Mutating a nanobody against a Gracilimonas DUF86 protein

The target is a DUF86 domain-containing protein from Gracilimonas: MKPESRDVERINHIYEAILAIQSFTDNVSEIEFRESALIQSAVIRQFEILGEAASKVTEITKEKYPEVEWRVIKDFRNLLIYEYFRIEVTEIWYSIQYDIPDLKRKIESIRSV

The starting binder is a nanobody: DVQLVESGGGSVQAGGSLRLSCAASGRSESIKLMAWFRQAPGKEREFVVAINPSLQFTSYADSVKGRFTISVDNAKDTVYLQMNSLKPEDTAVYYCAANSYDNNDDNKDDYWGLGTQVTVSS

Predicted starting complex, target first:
Amino acid sequence: MKPESRDVERINHIYEAILAIQSFTDNVSEIEFRESALIQSAVIRQFEILGEAASKVTEITKEKYPEVEWRVIKDFRNLLIYEYFRIEVTEIWYSIQYDIPDLKRKIESIRSV
Amino acid sequence: DVQLVESGGGSVQAGGSLRLSCAASGRSESIKLMAWFRQAPGKEREFVVAINPSLQFTSYADSVKGRFTISVDNAKDTVYLQMNSLKPEDTAVYYCAANSYDNNDDNKDDYWGLGTQVTVSS
Repeated sequence: MKPESRDVERINHIYEAILAIQSFTDNVSEIEFRESALIQSAVIRQFEILGEAASKVTEITKEKYPEVEWRVIKDFRNLLIYEYFRIEVTEIWYSIQYDIPDLKRKIESIRSV
Repeated sequence: DVQLVESGGGSVQAGGSLRLSCAASGRSESIKLMAWFRQAPGKEREFVVAINPSLQFTSYADSVKGRFTISVDNAKDTVYLQMNSLKPEDTAVYYCAANSYDNNDDNKDDYWGLGTQVTVSS
């Protein structure tokens, strides 16, 4: 099995994580997000899953879809895992509101090919 | 207010199974997310799993994925945690938690149960 043949599974894992993040934050205000350790924990775990899946996507696929910011996704995951004391909850909230919908559109485009 | 009551804790040997229950009452219809957290002696409370009961999206901690399964009985406002292939490192007090977003003044945030002890011996 060629390494890139597993990229479909990795792309699906990214998509599922996006859907989970959106489901956990549906009808959630920024204030509610900032005050809920429960919602934050559920969302952060999905960002970790998303970033891990993205990091495993092969260079062949990454070169085919350069519109996805593969390095930024990896760097955000690393920040969450290794430097969690540096991350502000508002940065996660910003990512939920702006980065996640943008990534979703790009991932849907990949999945439709 | 939402009240959460855990049950099903106990002692088992490694490799065994337990099923935890968390019954929600009070303003339980406003719950958007339910979760389990656990705290081992001398450690910080850690996330185990969450579920959106309406859409049934789940988020599992890496350490329990594949071994633990969360499920919901909406008719009883109850979530369950099926814990299989238990390991000594799963020993902890397990806390049920819920987030409700339809509260006026209490910051509508997280409600916590009192916890149930799970002990896994080798």

The site is a mostly helical patch of the target, with hydrophobic F24, L38, I39 and A42 among polar S23, S36 and Q46 and charged E32 and R45. The binder meets it with its three CDR loops and part of its framework. Numbering is sequential along each chain and follows no antibody scheme. All structures and binding effects here are computed, and none is measured. Each round starts from the best design so far and is compared with it.

What does S59I do in the binder's CDR2? Predicted affinity is far lower. S59 rests against target F24 and A42, hydrogen bonding to Q46 and the A42 backbone. The mutant has no reliable bound model, but isoleucine is larger and lacks a hydroxyl, so it may fit poorly here.

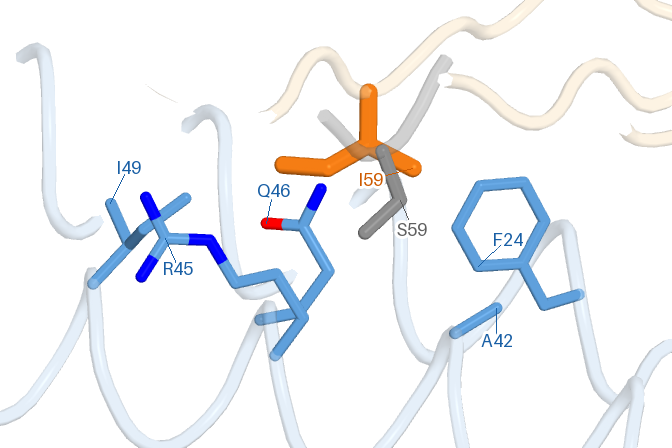
S59I is shown with the old side chain in gray, the new one in orange, and target F24, A42 and Q46 in blue. Dashes in these pictures mark polar contacts in a single prediction; a bond that most other predictions lack is treated as absent in the text.

How do N52G in CDR2 and D109Y in CDR3 fare together? They are predicted to be severely damaging. Binder N52 touches target F24 and bonds to the S23 backbone, while binder D109 has no stable partner. Glycine may remove packing and loosen the loop, but the mutant cannot be placed with confidence, and either mutation could be responsible.

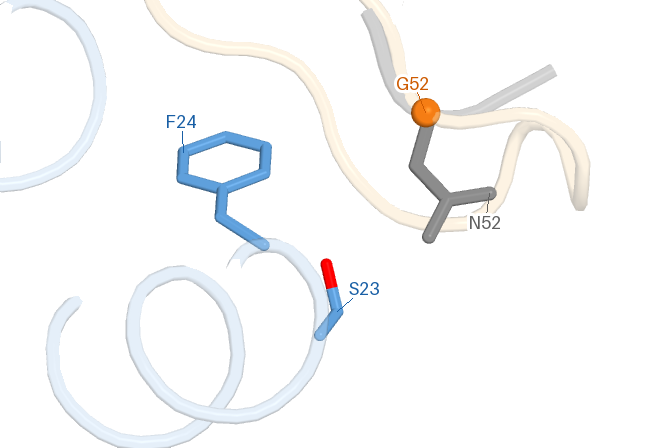
N52G is laid onto the earlier design's pose, beside target S23 and F24.

What happens with S59R? Predicted affinity falls steeply. Arginine retains target F24 and Q46 and gains a salt bridge to E16, but gives up A42. Binder L33 and A35 also lose target L38. The long side chain seems to shift the binder, at a cost the new contacts do not repay.

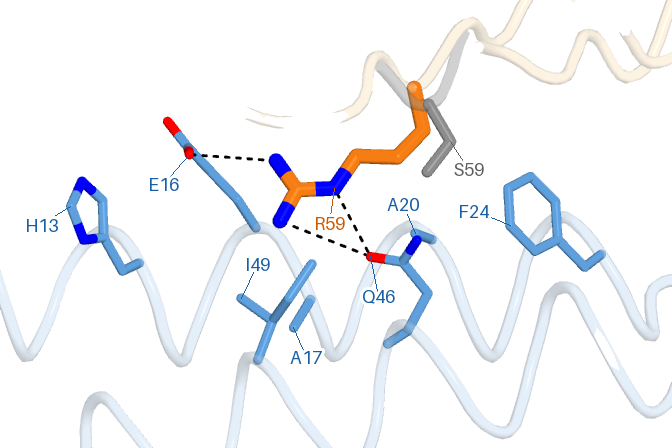
S59R appears with the old binder laid onto the new pose, near target E16, A20, F24 and Q46.

What comes of Y101W and D109W in CDR3? This round gives much lower predicted affinity. Binder Y101 only grazes target N27 and E32, and binder D109 makes no lasting contact. The tryptophans might disturb the loop's shape, but no dependable pose emerges, and the old contacts do not explain the loss.

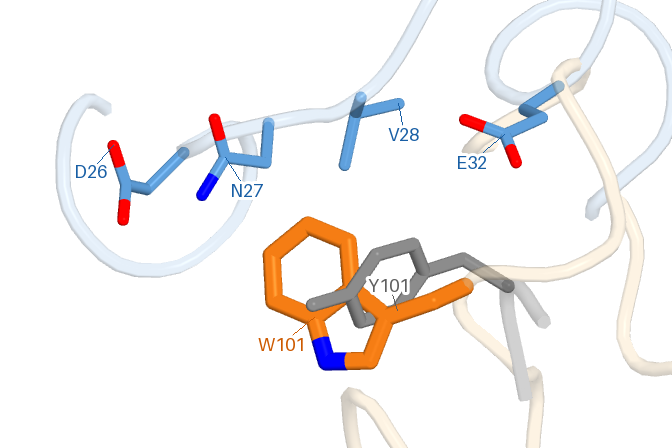
Y101W is laid onto the earlier design's pose, near target N27 and E32.

How does the binder respond to D110Y in CDR3? The mutation is predicted to be highly damaging. D110 hydrogen bonds to target S36 and the backbone of A37 and L38. A compact carboxylate suits hydroxyl and backbone NH donors, and tyrosine probably cannot reproduce that fit, although its own placement is uncertain.

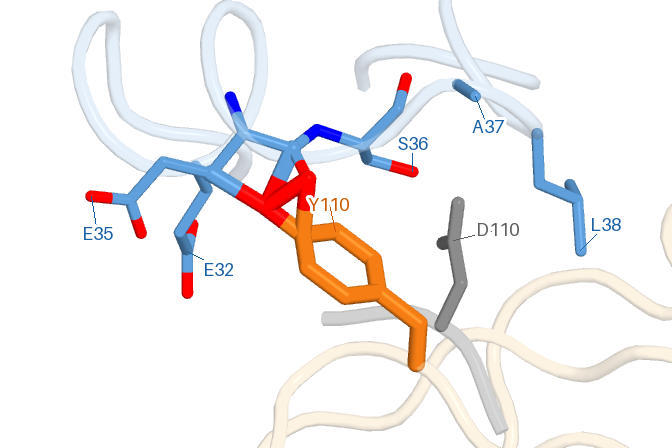
D110Y is shown beside target S36, A37 and L38.

What is the effect of L55N in CDR2? Predicted affinity is higher, and the mutation is carried forward. Leucine merely brushes target S23, whereas asparagine hydrogen bonds to it, and binder N52 gains a bond to the same serine. A polar group may suit this edge of the site better than a purely hydrocarbon side chain.

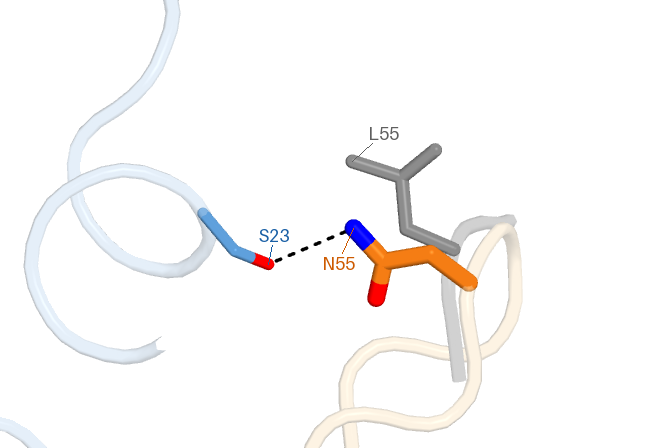
L55N is shown next to target S23.

What about N52S with D106E in CDR3? The pair is predicted to be tolerated, with no gain, and is not kept. Binder S52 stays against target F24 without asparagine's bonds to S23, which suggests that those bonds are dispensable. Binder position 106 trades a faint contact with target E32 for one with E35.

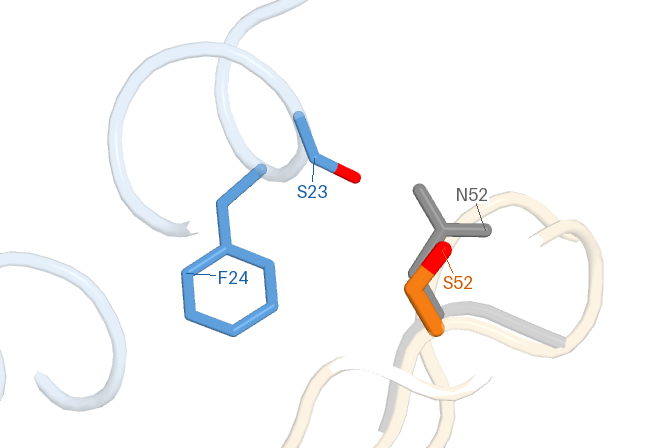
N52S is shown with target S23 and F24.

Does A98L in CDR3 change anything? Predicted affinity stays about level, so alanine remains. Both side chains only skim target L38, and the extra hydrophobic bulk apparently finds nothing more to cover.

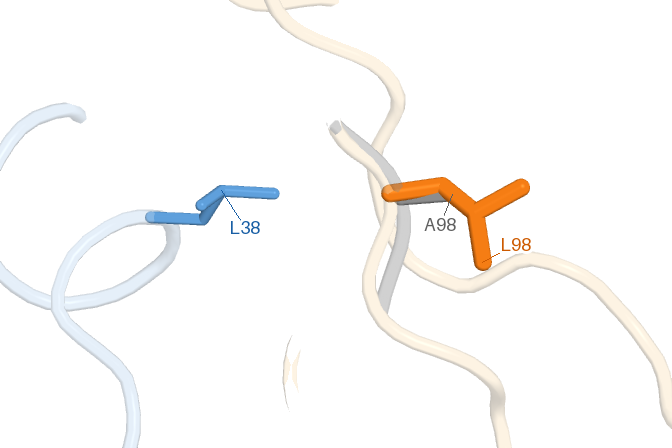
A98L is shown near target L38.

How do Y101S and K108L work out in CDR3? They are predicted to be advantageous, and both join L55N. Serine drops tyrosine's faint contact with target N27. Binder K108 hardly reaches target E32 in the preceding design, whereas leucine lies against it and adds a hydrogen bond through its own backbone. Binder K32, in CDR1, also gains target F24. The loop may be sitting more closely, but the credit cannot be assigned to either mutation.

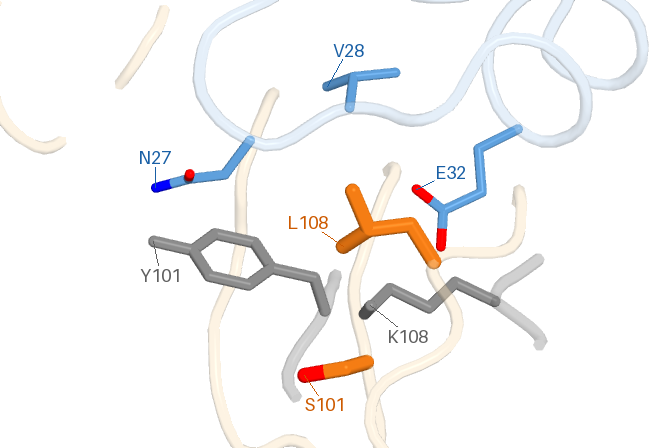
K108L and Y101S are shown with target N27, V28 and E32.

What follows from N99V and D110E in CDR3? Predicted affinity is lower. Valine contacts target L38 and I39 but lacks asparagine's bond to S36. Glutamate still bonds to target S36 and the L38 backbone, yet loses the A37 backbone bond and aspartate's close packing. Either change could weaken this polar cluster.

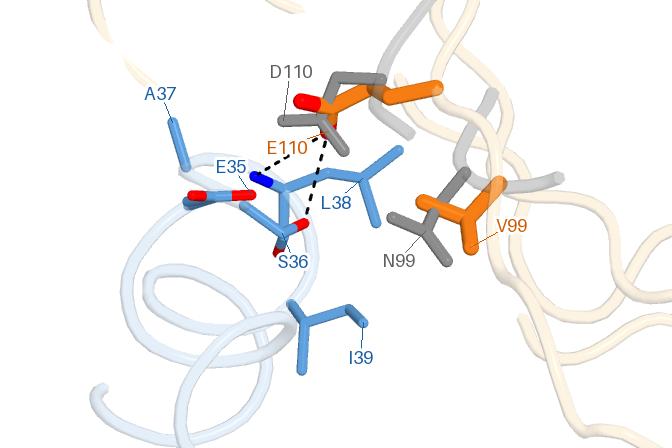
D110E and N99V are shown with target S36, A37, L38 and I39.

What if CDR2 takes N52V and F57I? Predicted affinity is essentially unchanged, and the pair is set aside. Valine keeps target F24 but loses the bond to S23. Isoleucine covers target A20 and F24, where phenylalanine also reaches L19 and S23. Binder T58 loses its backbone bond to target Q46, while binder S59 gains packing there. Continued coverage of target F24 may be what allows these swaps.

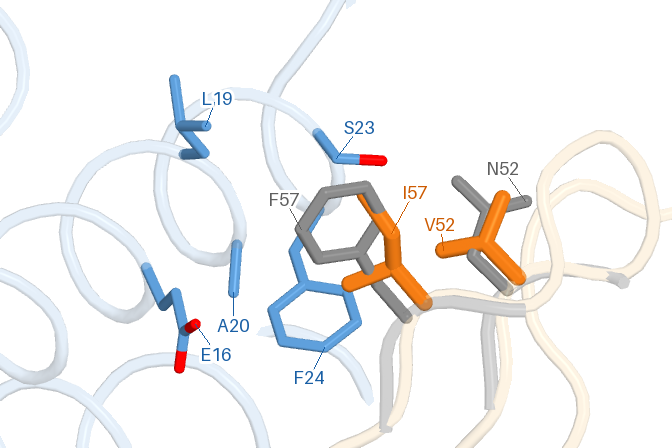
F57I and N52V are shown with target L19, A20, S23 and F24.

How does N99S fare alone? Predicted affinity is much lower. Like asparagine, serine bonds to target S36 and touches I39, so the local contacts do not explain the result. Binder K32 rearranges, losing target S23, F24 and D26 while gaining N27, which may signal a wider shift.

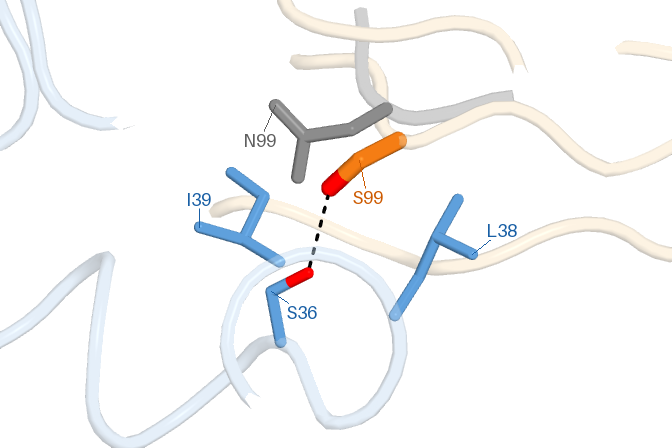
N99S is shown beside target S36, L38 and I39.

What does N107Q do in CDR3? It is predicted to be neutral and is not adopted. The longer amide turns a glancing contact with target E32 into firmer packing, while binder F47 loses target A42. These small changes may cancel.

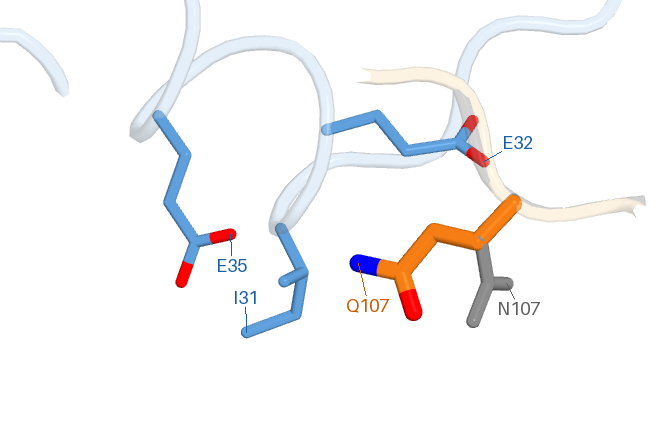
N107Q is shown with target I31, E32 and E35.

What happens with N55H? Histidine is predicted to be tolerated, though asparagine stays in the best design so far. The hydrogen bond to target S23 gives way to a light touch, so that bond alone is unlikely to explain the earlier gain from L55N.

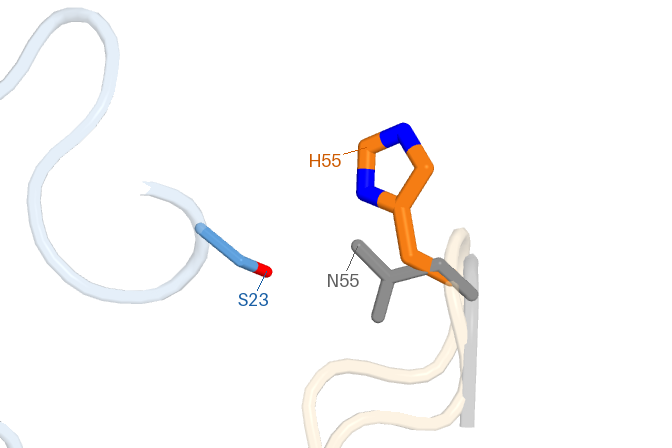
N55H is shown beside target S23.

How do N52V and D110E behave as a pair? The combination is predicted to be very damaging. Valine again holds target F24 without bonding to S23. Glutamate keeps only target S36, losing the backbone bonds to A37 and L38. Binder K32 and F57 lose target F24, and binder K65 approaches the like-charged target R45. Since N52V is tolerated alongside F57I and both rounds with D110E lose ground, glutamate's extra length is the likelier cause, though it is not tested alone.

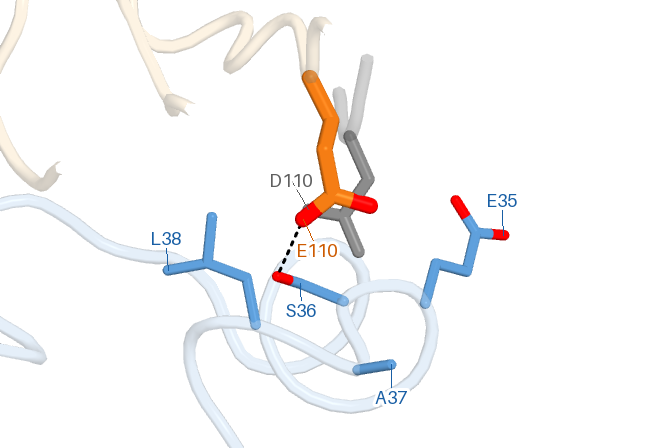
D110E is shown with target S36, A37 and L38.

What does N55Y bring? Predicted affinity is about the same, and N55 is retained. Tyrosine makes no persistent contact in place of the bond to target S23, and binder K32 lets go of target S23 and F24. Position 55 appears to accept quite different side chains that carry a polar group.

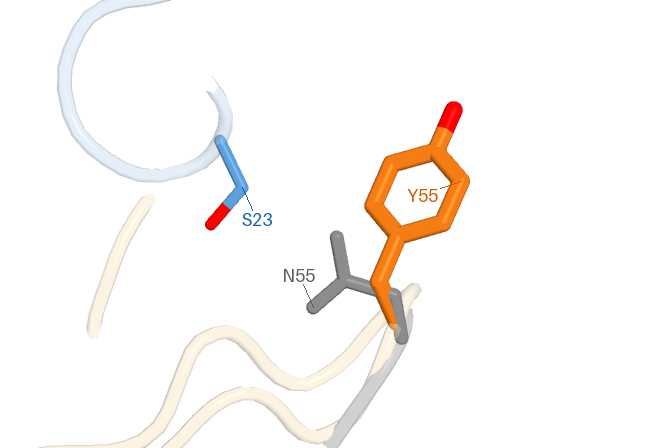
N55Y is shown near target S23.

What results from F57I with N107S? Predicted affinity is higher, and both are kept. Isoleucine again rests on target A20 and F24, giving up L19 and S23, while serine, like asparagine, only grazes target E32. Binder K32 gains packing on target T25, and binder S59 on target Q46. These contacts do not clearly explain the gain, and neither mutation is tested alone.

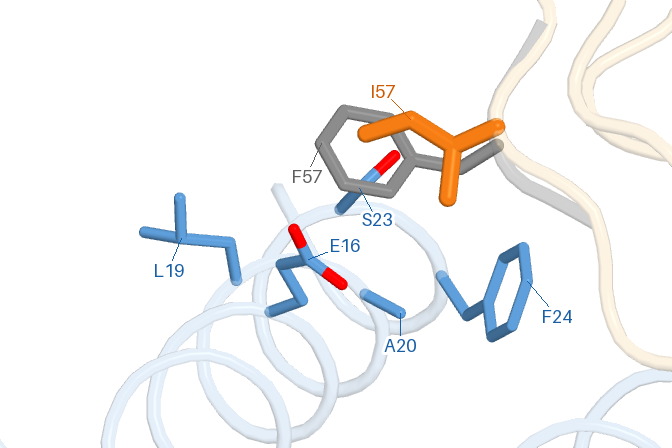
F57I is shown with target L19, A20, S23 and F24.

The best design overall carries L55N, F57I, Y101S, N107S and K108L, with a confidently modelled interface and far higher predicted affinity than the start: DVQLVESGGGSVQAGGSLRLSCAASGRSESIKLMAWFRQAPGKEREFVVAINPSNQITSYADSVKGRFTISVDNAKDTVYLQMNSLKPEDTAVYYCAANSSDNNDDSLDDYWGLGTQVTVSS

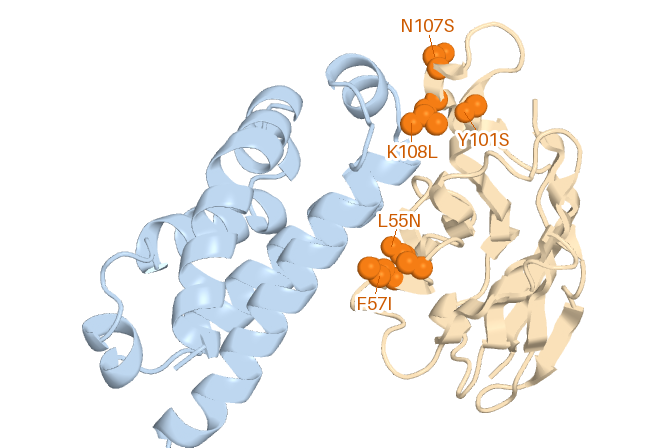
The final complex shows the target in pale blue and the binder in pale orange, with side chains that differ from the start as orange spheres.

The predictions favor a binder that covers the target's hydrophobic patch and anchors beside it with short polar side chains. Binder L33, A35, F37, A97 and W112 surround target L38, while binder L33, N52 and I57 cover target F24. Binder D62 forms a salt bridge with target R45, and binder K32 bonds to the target backbone. Among these binder positions only 52 and 57 are varied, so the other roles rest on the modelled structure.

The clearest predicted preferences in the binder are serine at 59, against target A42 and Q46, and asparagine at 99 and aspartate at 110, around target S36. The margins leave more freedom: the predictions favor a polar group at 55, S101 together with L108, and I57 together with S107. They argue against enlarging 59 or 110, shortening 99, and the combinations that put a large aromatic at 109.